User: I have a nanobody designed against ClpS, the ATP-dependent Clp protease adapter protein from Campylobacterales. How does it sit on the target?

Target: MATKHEHSTQLNILVEHPKQYNVFLLNDDYTSMDFVVDILMKLFRRNFQEAHAIMIEVHRSGRGLCGVYPYEVAETKVHQVGTLARENGFPLKAVMEEA

Starting design: EVQLVESGGGVVQPGGSLRLSCAASGFTFSDSLMYWYRQAAGIERELIASISSSGRARYVDSVKGRFTISRDNSENTMYLQMNSLRAEDTGLYYCARFEFRGGYGFFSPDSGRFYWGQGTLVTVSS

The two are predicted to dock like this:
């Protein structure tokens, strides 16, 4: 007899494993490098050295990892980036993907 | 050709001051985000400070309150005023520019690179 026929198997599926999402900033040719650092420090709580390194990665690799968050937090960060970028006249975007 | 020429290094006692200069040419200095880095013997170059085209300054924690970065866009020159110097500040100081390739449109992968000066040596010793 299978010993694993349990509601715990359903609960594992339903309760979820806490999926985490990577949030990336995407490179573009118009957003100032200083604004990217500002976003990383203010929204993603990076210190200057970390924010600078991520900004360089965005330019060299096409995108830079800003943080890893649960779905709702990641979605909020992506939205906040878009809102602040548009308010400052920049096309900067963030995207999220399952970690 | 992009050129960055540092000057103003020297030997000073702990607690002393130095003012470094970086003369820039071969690019539009007034539009550029500029940096100071330093390198102690046997260590990778470390970021110290940046200054935006509009003059907004940022510093790593180890130099906050002691160093001041500034620029004079009419002279194409960036400065680093270093006060309250410590032995740990000894090293070769570089001005730097990180340029991504502008002017080619939206898709310029692998476009960013650093331009470095030759460095100016700062020695803090008693």
């Amino acid at each position: 007899m299978a010993t694993k026929h349990e509601h715990s198997t359903q609960l594992n599926i339903l309760v979820e494993h806490p999926k985490q999402y990577n949030v990336f900033l995407l490179n573009d040719d118009y957003t100032s490098m200083d604004f990217v650092v500002d976003i990383l420090m203010k929204l993603f709580r990076r210190n200057f050295q970390e924010a600078h390194a991520i900004m360089i990665e965005v330019h060299r690799s096409g995108r830079g990892l800003c943080g890893v968050y649960p779905y709702e937090v990641a979605e909020t960060k992506v939205h906040q980036v878009g809102t602040l970028a548009r308010e400052n006249g920049f096309p900067l975007k963030a995207v999220m993907e399952e970690a | 050709e992009v050129q960055l020429v540092e000057s103003g290094g020297g030997v000073v006692q702990p607690g002393g001051s130095l003012r470094l200069s970086c003369a820039a040419s071969g690019f539009t200095f007034s539009d550029s985000l500029m940096y100071w880095y330093r390198q102690a013997a046997g260590i990778e170059r470390e970021l110290i400070a940046s200054i935006s085209s509009s003059g907004r300054a940022r510093y790593v924690d180890s130099v906050k309150g002691r160093f001041t970065i500034s620029r004079d866009n009419s002279e194409n020159t960036m400065y680093l005023q270093m006060n309250s110097l410590r032995a740990e500040d000894t090293g070769l100081y570089y001005c730097a520019r990180f340029e991504f390739r502008g002017g080619y449109g939206f898709f310029s992968p692998d476009s960013g690179r650093f331009y470095w000066g030759q460095g100016t040596l700062v020695t803090v010793s008693s």

Advisor: Every structure and outcome here is a computed prediction, untested by experiment. Numbering runs sequentially along each chain, without an antibody scheme.

The binder sits mostly against helices. Its CDR2 residues Arg56 and Arg58 form salt bridges with target Asp34 and Asp38. In its framework, Leu47 and Val60 rest on target Phe48, and Tyr37 hydrogen-bonds to target His52. From CDR1, Leu33 meets target Met33 and Tyr35 meets target His52. In CDR3, Phe98, Phe100 and Phe114 together cover target Asp29, Met33, Ile56 and His59.

User: Tell me whether changing the binder's Arg58 to Phe and Arg101 to Lys improves affinity.

Advisor: No, predicted affinity drops sharply. Arg58 pairs with the target's aspartates and lies against its Val37 and Phe48, while Arg101 in CDR3 only grazes target Asp29. The mutant cannot be placed reliably. Losing the charge at 58 is the likelier cause, though the substitutions are not separated.

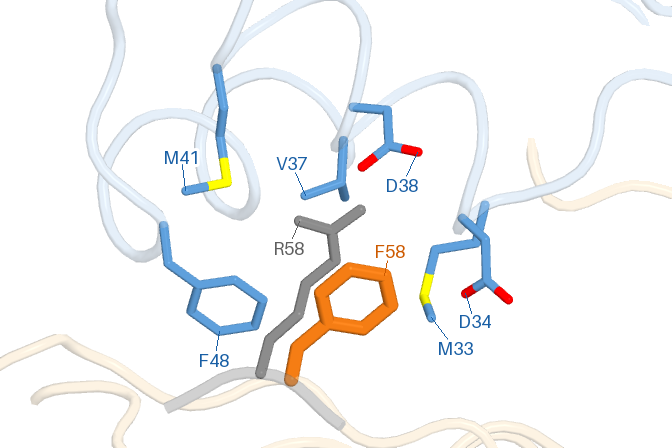
Arg58 to Phe near target Asp34, Val37, Asp38 and Phe48, with the old side chain gray, the new one orange and target residues blue. Dashes in these pictures mark polar contacts in a single prediction; the text goes by what most predictions agree on, which may be fewer bonds.

User: Does Arg56 to Ser help or hurt?

Advisor: It hurts predicted binding badly, so the start remains the running best. Serine is short and neutral, unable to replace arginine's salt bridges to target Asp34 and Asp38, which may be why no dependable pose emerges.

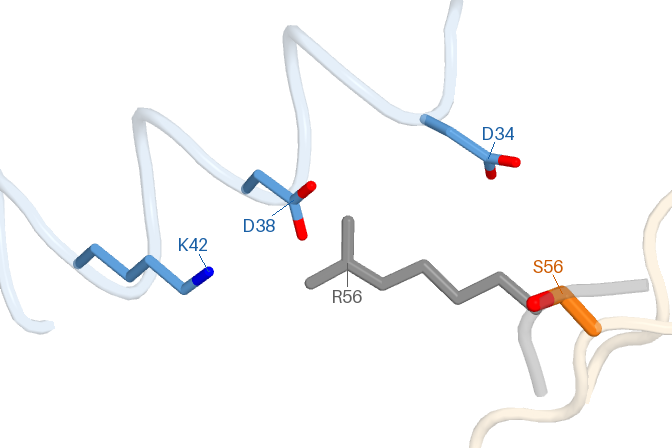
Arg56 to Ser beside target Asp34, Asp38 and Lys42.

User: Does Gly103 to Arg weaken binding?

Advisor: No, it strengthens predicted binding, and this mutant becomes the running best. The CDR3 glycine has no stable contact, whereas arginine brushes target Asp29, and the backbone of binder Gly112 gains a hydrogen bond to target Arg60. Charge attraction or a less flexible loop could contribute.

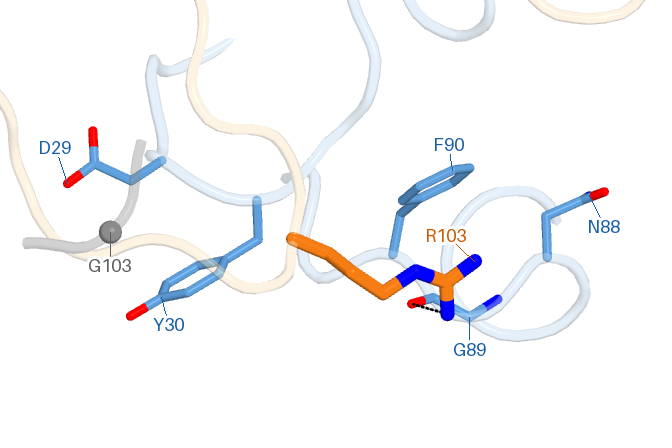
Gly103 to Arg near target Asp29, Tyr30 and Phe90, with the old binder laid onto the new pose.

User: Does the nanobody bind better with Arg101 to Tyr and Ser111 to Glu?

Advisor: No, it is predicted to bind worse than the running best. Both CDR3 positions lose light contacts, Arg101 with target Asp29 and Ser111 with target His59. Both substitutions also make the loop less positive, which may suit the region around Asp29 poorly.

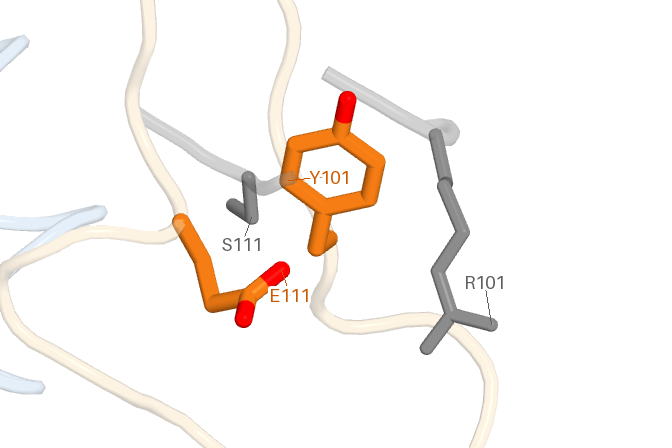
Arg101 to Tyr and Ser111 to Glu, with the old binder laid onto the new pose and no target residue close enough to draw.

User: Does Arg56 to Lys improve affinity?

Advisor: No, predicted affinity is steady, and arginine stays. Lysine gives up the salt bridge to target Asp34 but keeps the one to Asp38, and like arginine it sits near the target's positive Lys42. A positive charge reaching Asp38 seems sufficient here.

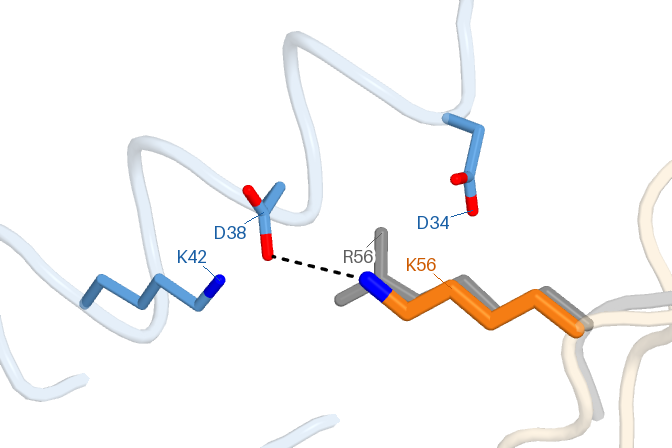
Arg56 to Lys beside target Asp34, Asp38 and Lys42.

User: Does Arg101 to Leu help or hurt?

Advisor: It hurts modelled binding. Leucine loses the glancing contact with target Asp29, although binder Ser111 gains a hydrogen bond to the backbone of target His59. Since this substitution comes alone, it suggests that Arg101 is useful despite its light touch, perhaps through electrostatic attraction.

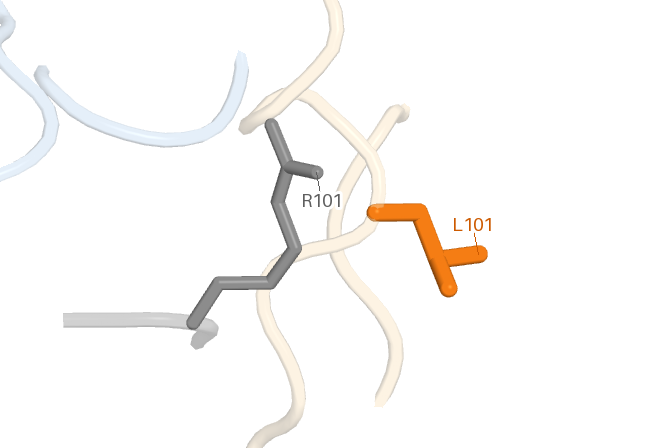
Arg101 to Leu, with the old binder laid onto the new pose and no target residue near enough to show.

User: Does Ser50 to Asp weaken binding?

Advisor: Yes, predicted binding is far weaker. Ser50 in CDR2 lies against target Phe48, and with aspartate the binder finds no convincing placement. Burying a negative charge against an aromatic ring is probably costly.

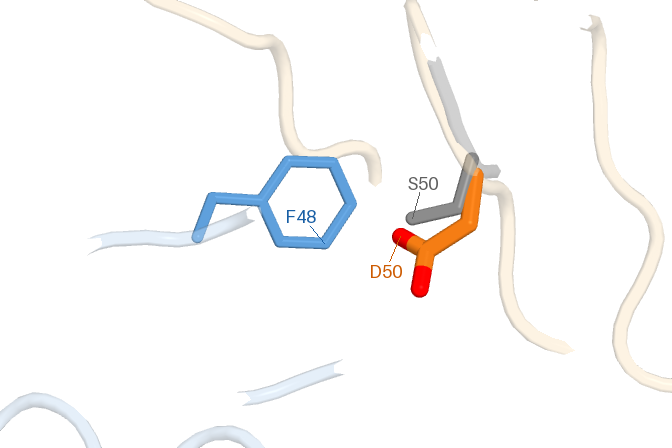
Ser50 to Asp beside target Phe48.

User: Is binding better with Ser111 to Pro and Phe114 to Leu?

Advisor: No, it is predicted to be worse. Proline loses serine's faint contact with target His59. Leucine gives up phenylalanine's packing on target Ile56 and only skims target Arg60. Either reduced hydrophobic cover or proline's constraint on the backbone could be responsible.

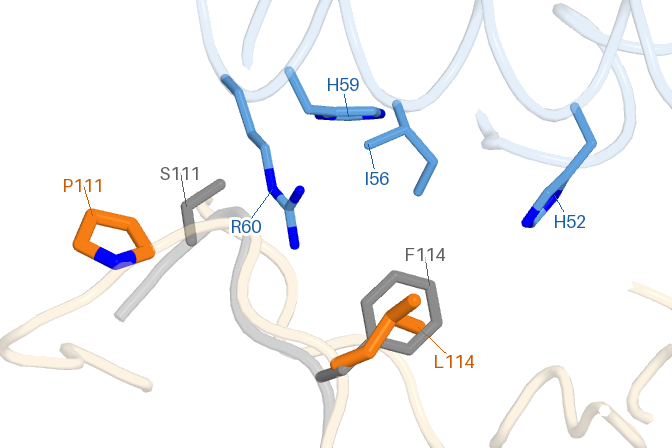
Phe114 to Leu and Ser111 to Pro near target His52, Ile56, His59 and Arg60.

User: Tell me whether Tyr35 to Arg with Arg58 to Lys improves affinity.

Advisor: No, computed affinity falls steeply. In the running best, Tyr35 rests on target His52, and Arg58 combines salt bridges with packing on target Val37 and Phe48. The mutant has no trustworthy pose. It loses both an aromatic ring at 35 and a flat, charged group at 58, and either could matter.

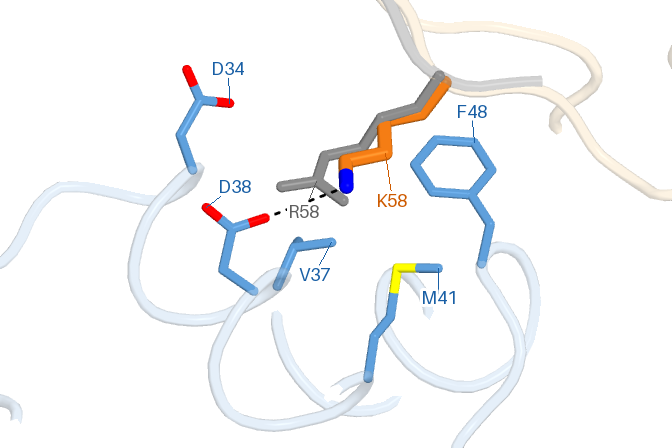
Arg58 to Lys among target Asp34, Val37, Asp38, Met41 and Phe48.

User: Do Ser52 to Gln and Gly112 to Asn help or hurt?

Advisor: They hurt predicted binding greatly. Ser52 in CDR2 hardly reaches target Asp34, while glutamine packs against it and makes a hydrogen bond. Asn112, however, loses glycine's backbone bond to target Arg60. Binder Val60 also moves from target Phe48 to Gln49, and binder Phe107 picks up target Arg60. The interface appears to shift, so a new hydrogen bond need not mean a net gain.

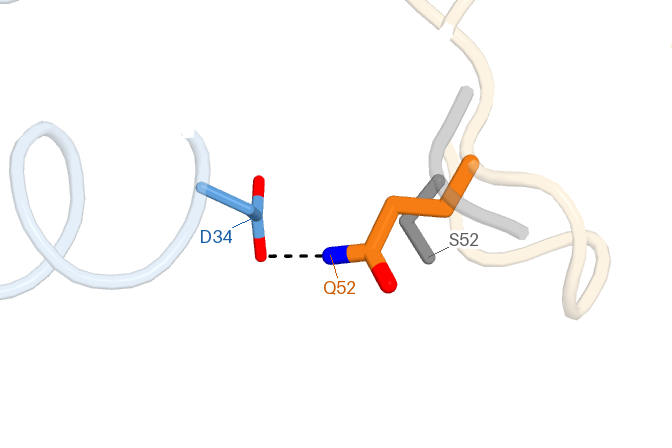
Ser52 to Gln beside target Asp34.

User: Do Phe98 to Leu and Phe107 to Tyr weaken binding?

Advisor: No, they strengthen predicted binding, and both join Arg103 in the running best. Leu98 keeps target Met33 and Ile56 but lets go of Met55 and His59. Tyr107 loses phenylalanine's contact with target Asp29, and binder Gly112 loses its bond to target Arg60. These contacts do not explain the gain, and neither substitution can take the credit alone.

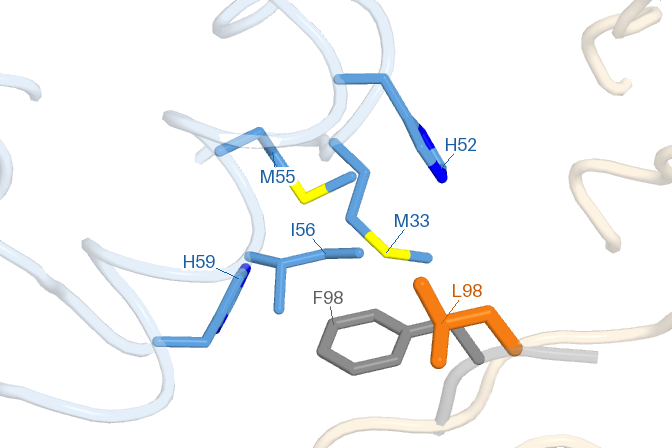
Phe98 to Leu among target Met33, Met55, Ile56 and His59.

User: Does this running best bind better with Arg56 to Ser?

Advisor: No, it is expected to bind worse. The salt bridges to target Asp34 and Asp38 disappear, and serine makes no lasting contact. The penalty is smaller than in the starting design, but again points to a need for positive charge.

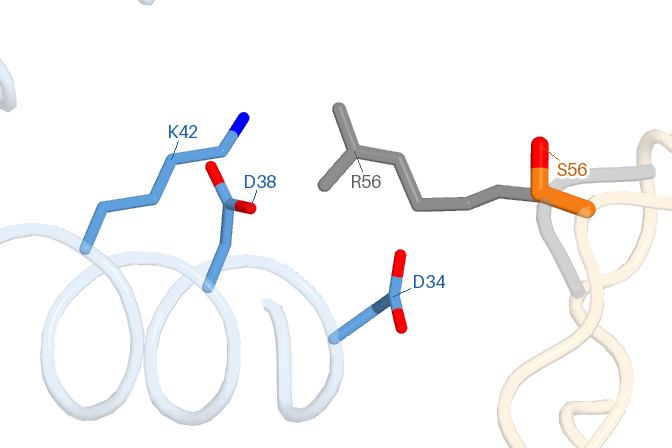
Arg56 to Ser near target Asp34, Asp38 and Lys42.

User: Does Leu98 to Trp improve affinity?

Advisor: No, predicted affinity drops. Tryptophan touches target Met33 and Ile56 just as leucine does, but binder Phe114 loses its hold on Ile56. The bulky ring may displace a neighbor without adding anything useful.

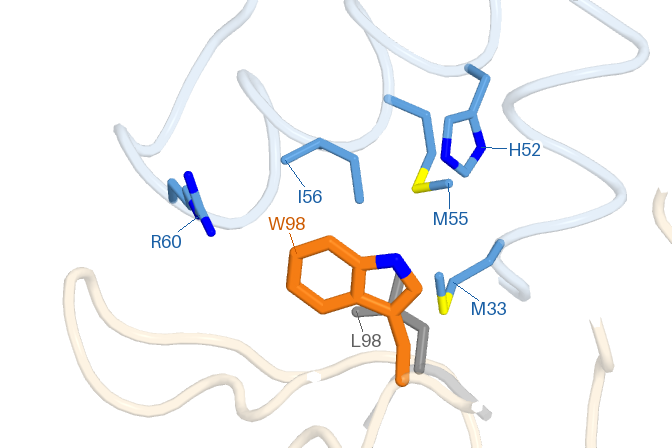
Leu98 to Trp among target Met33, His52, Met55 and Ile56.

User: Does Gly112 to Leu help or hurt?

Advisor: It helps predicted binding and is carried into the running best. Gly112 has no consistent contact at this stage, whereas leucine nestles against target Ile56, His59 and Arg60. Binder Tyr107 also settles onto target Asn27, Ser61 and Gly62, though binder Phe100 leaves target Met33. Leucine plausibly gives CDR3 a hydrophobic anchor on the helix.

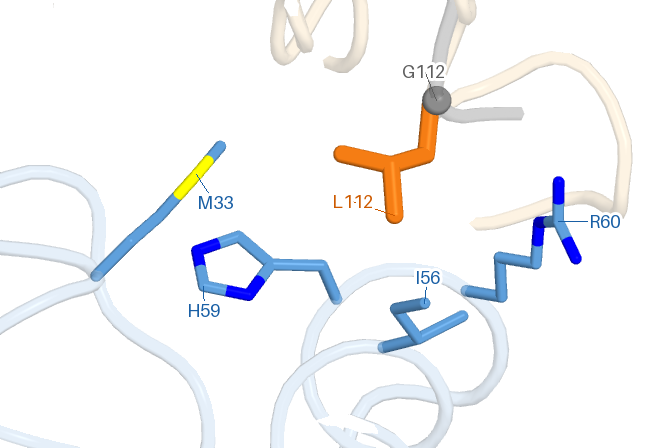
Gly112 to Leu near target Met33, Ile56, His59 and Arg60.

User: Does Tyr107 to Phe weaken binding?

Advisor: No, predicted binding looks unaffected, and tyrosine stays. Phenylalanine keeps target Asn27 but loses Ser61 and Gly62, and binder Pro109 loses a backbone hydrogen bond to target Arg60. The hydroxyl seems dispensable in this setting.

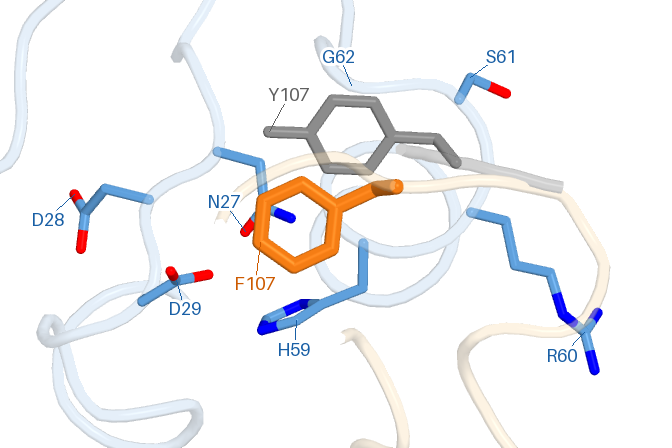
Tyr107 to Phe near target Asn27, Arg60, Ser61 and Gly62.

User: Is binding better with Tyr107 to Ile?

Advisor: No, it is modelled as about the same. Isoleucine covers target Asn27, Ser61 and Gly62 as tyrosine does, although the backbones of binder Ser108 and Pro109 lose their hydrogen bonds to target Arg60. Neither the ring nor those bonds appears essential.

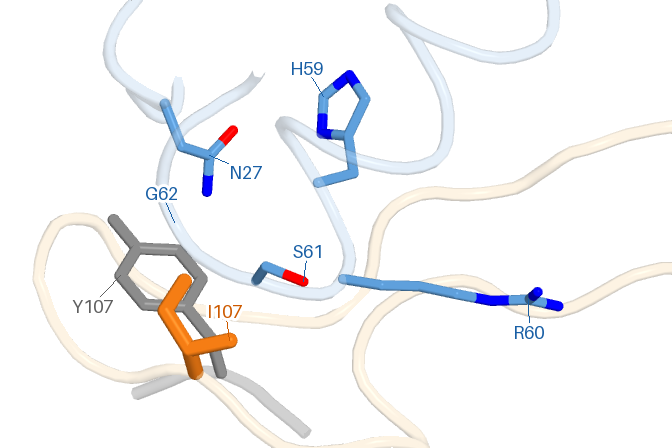
Tyr107 to Ile near target Asn27, Arg60, Ser61 and Gly62.

User: Tell me whether Leu33 to Ile improves affinity.

Advisor: No, computed affinity holds level, so leucine stays. This CDR1 side chain trades target Met33 for Asp34, and binder Leu112 gains a backbone hydrogen bond to target Arg60. The changes may be minor or may offset each other.

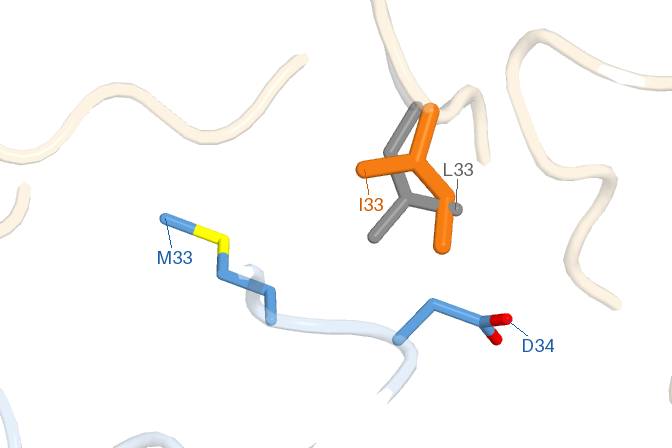
Leu33 to Ile beside target Met33 and Asp34.

User: Does Arg56 to Lys help or hurt in the current running best?

Advisor: Neither, according to the prediction. Lysine again keeps the salt bridge to target Asp38, drops the one to Asp34 and remains near target Lys42. Arginine is retained, though either basic residue seems to serve.

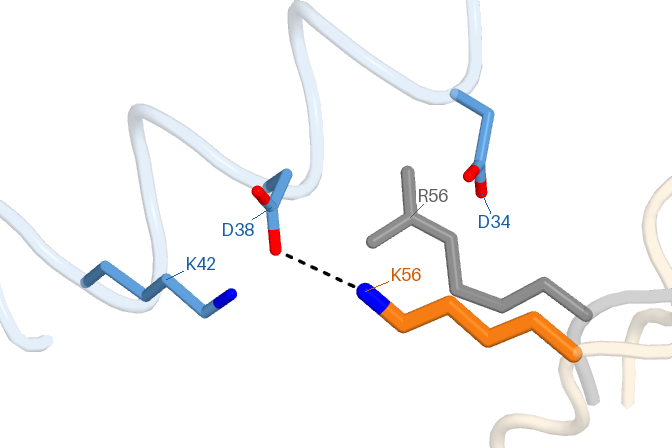
Arg56 to Lys near target Asp34, Asp38 and Lys42.

User: Does Tyr107 to Gln weaken binding?

Advisor: No, modelled binding is about unchanged, and the running best stands. Glutamine keeps target Asn27 and Gly62 but not Ser61, and binder Ser108 and Pro109 lose their backbone bonds to target Arg60. This polar patch apparently accepts quite different side chains.

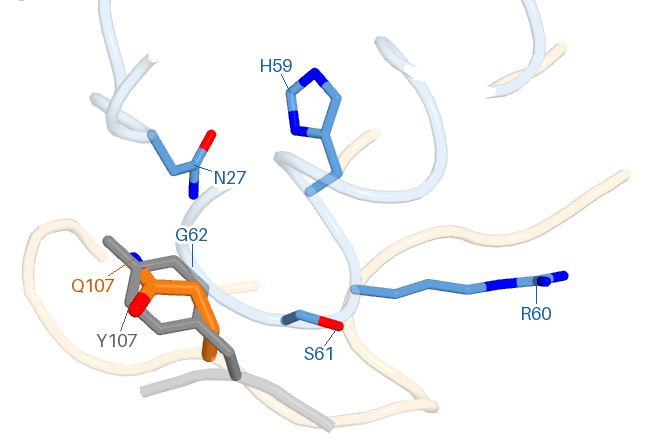
Tyr107 to Gln near target Asn27, Arg60, Ser61 and Gly62.

User: Which design is best overall?

Advisor: It is the mutant carrying Phe98 to Leu, Gly103 to Arg, Phe107 to Tyr and Gly112 to Leu, all in CDR3. It is predicted to bind far better than the start, with a confidently modelled interface.

Its sequence is: EVQLVESGGGVVQPGGSLRLSCAASGFTFSDSLMYWYRQAAGIERELIASISSSGRARYVDSVKGRFTISRDNSENTMYLQMNSLRAEDTGLYYCARLEFRGRYGFYSPDSLRFYWGQGTLVTVSS

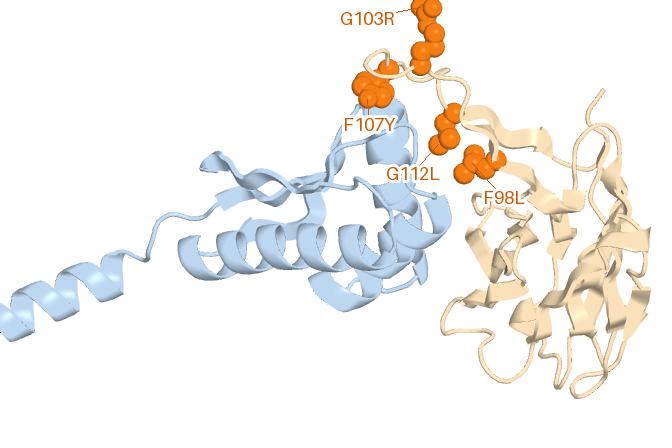
The whole final complex, with the target pale blue, the binder pale orange and side chains that differ from the start as orange spheres.

User: What does this target want from a binder?

Advisor: The predictions favor positive charge facing target Asp34 and Asp38. Binder position 56 takes arginine or lysine, while 58 is safest as arginine, although its replacements appear only alongside other substitutions. Arginines at binder positions 101 and 103 are also favored, possibly through attraction to target Asp29.

Against target Met33, Ile56 and His59, the favored design uses hydrophobic side chains: leucine or isoleucine at binder position 33, leucine at 98 and 112, and phenylalanine at 100. It also keeps binder Tyr35, Tyr37, Leu47 and Val60 over target Phe48 and His52. Binder position 107 is permissive, with tyrosine, phenylalanine, isoleucine and glutamine faring alike.

The predictions argue against serine at binder position 56, aspartate at 50, tryptophan at 98 and leucine at 101. In chemical terms, they suggest keeping the charges that face the target's aspartates, keeping negative charge away from its Phe48, and covering its hydrophobic patch without crowding it.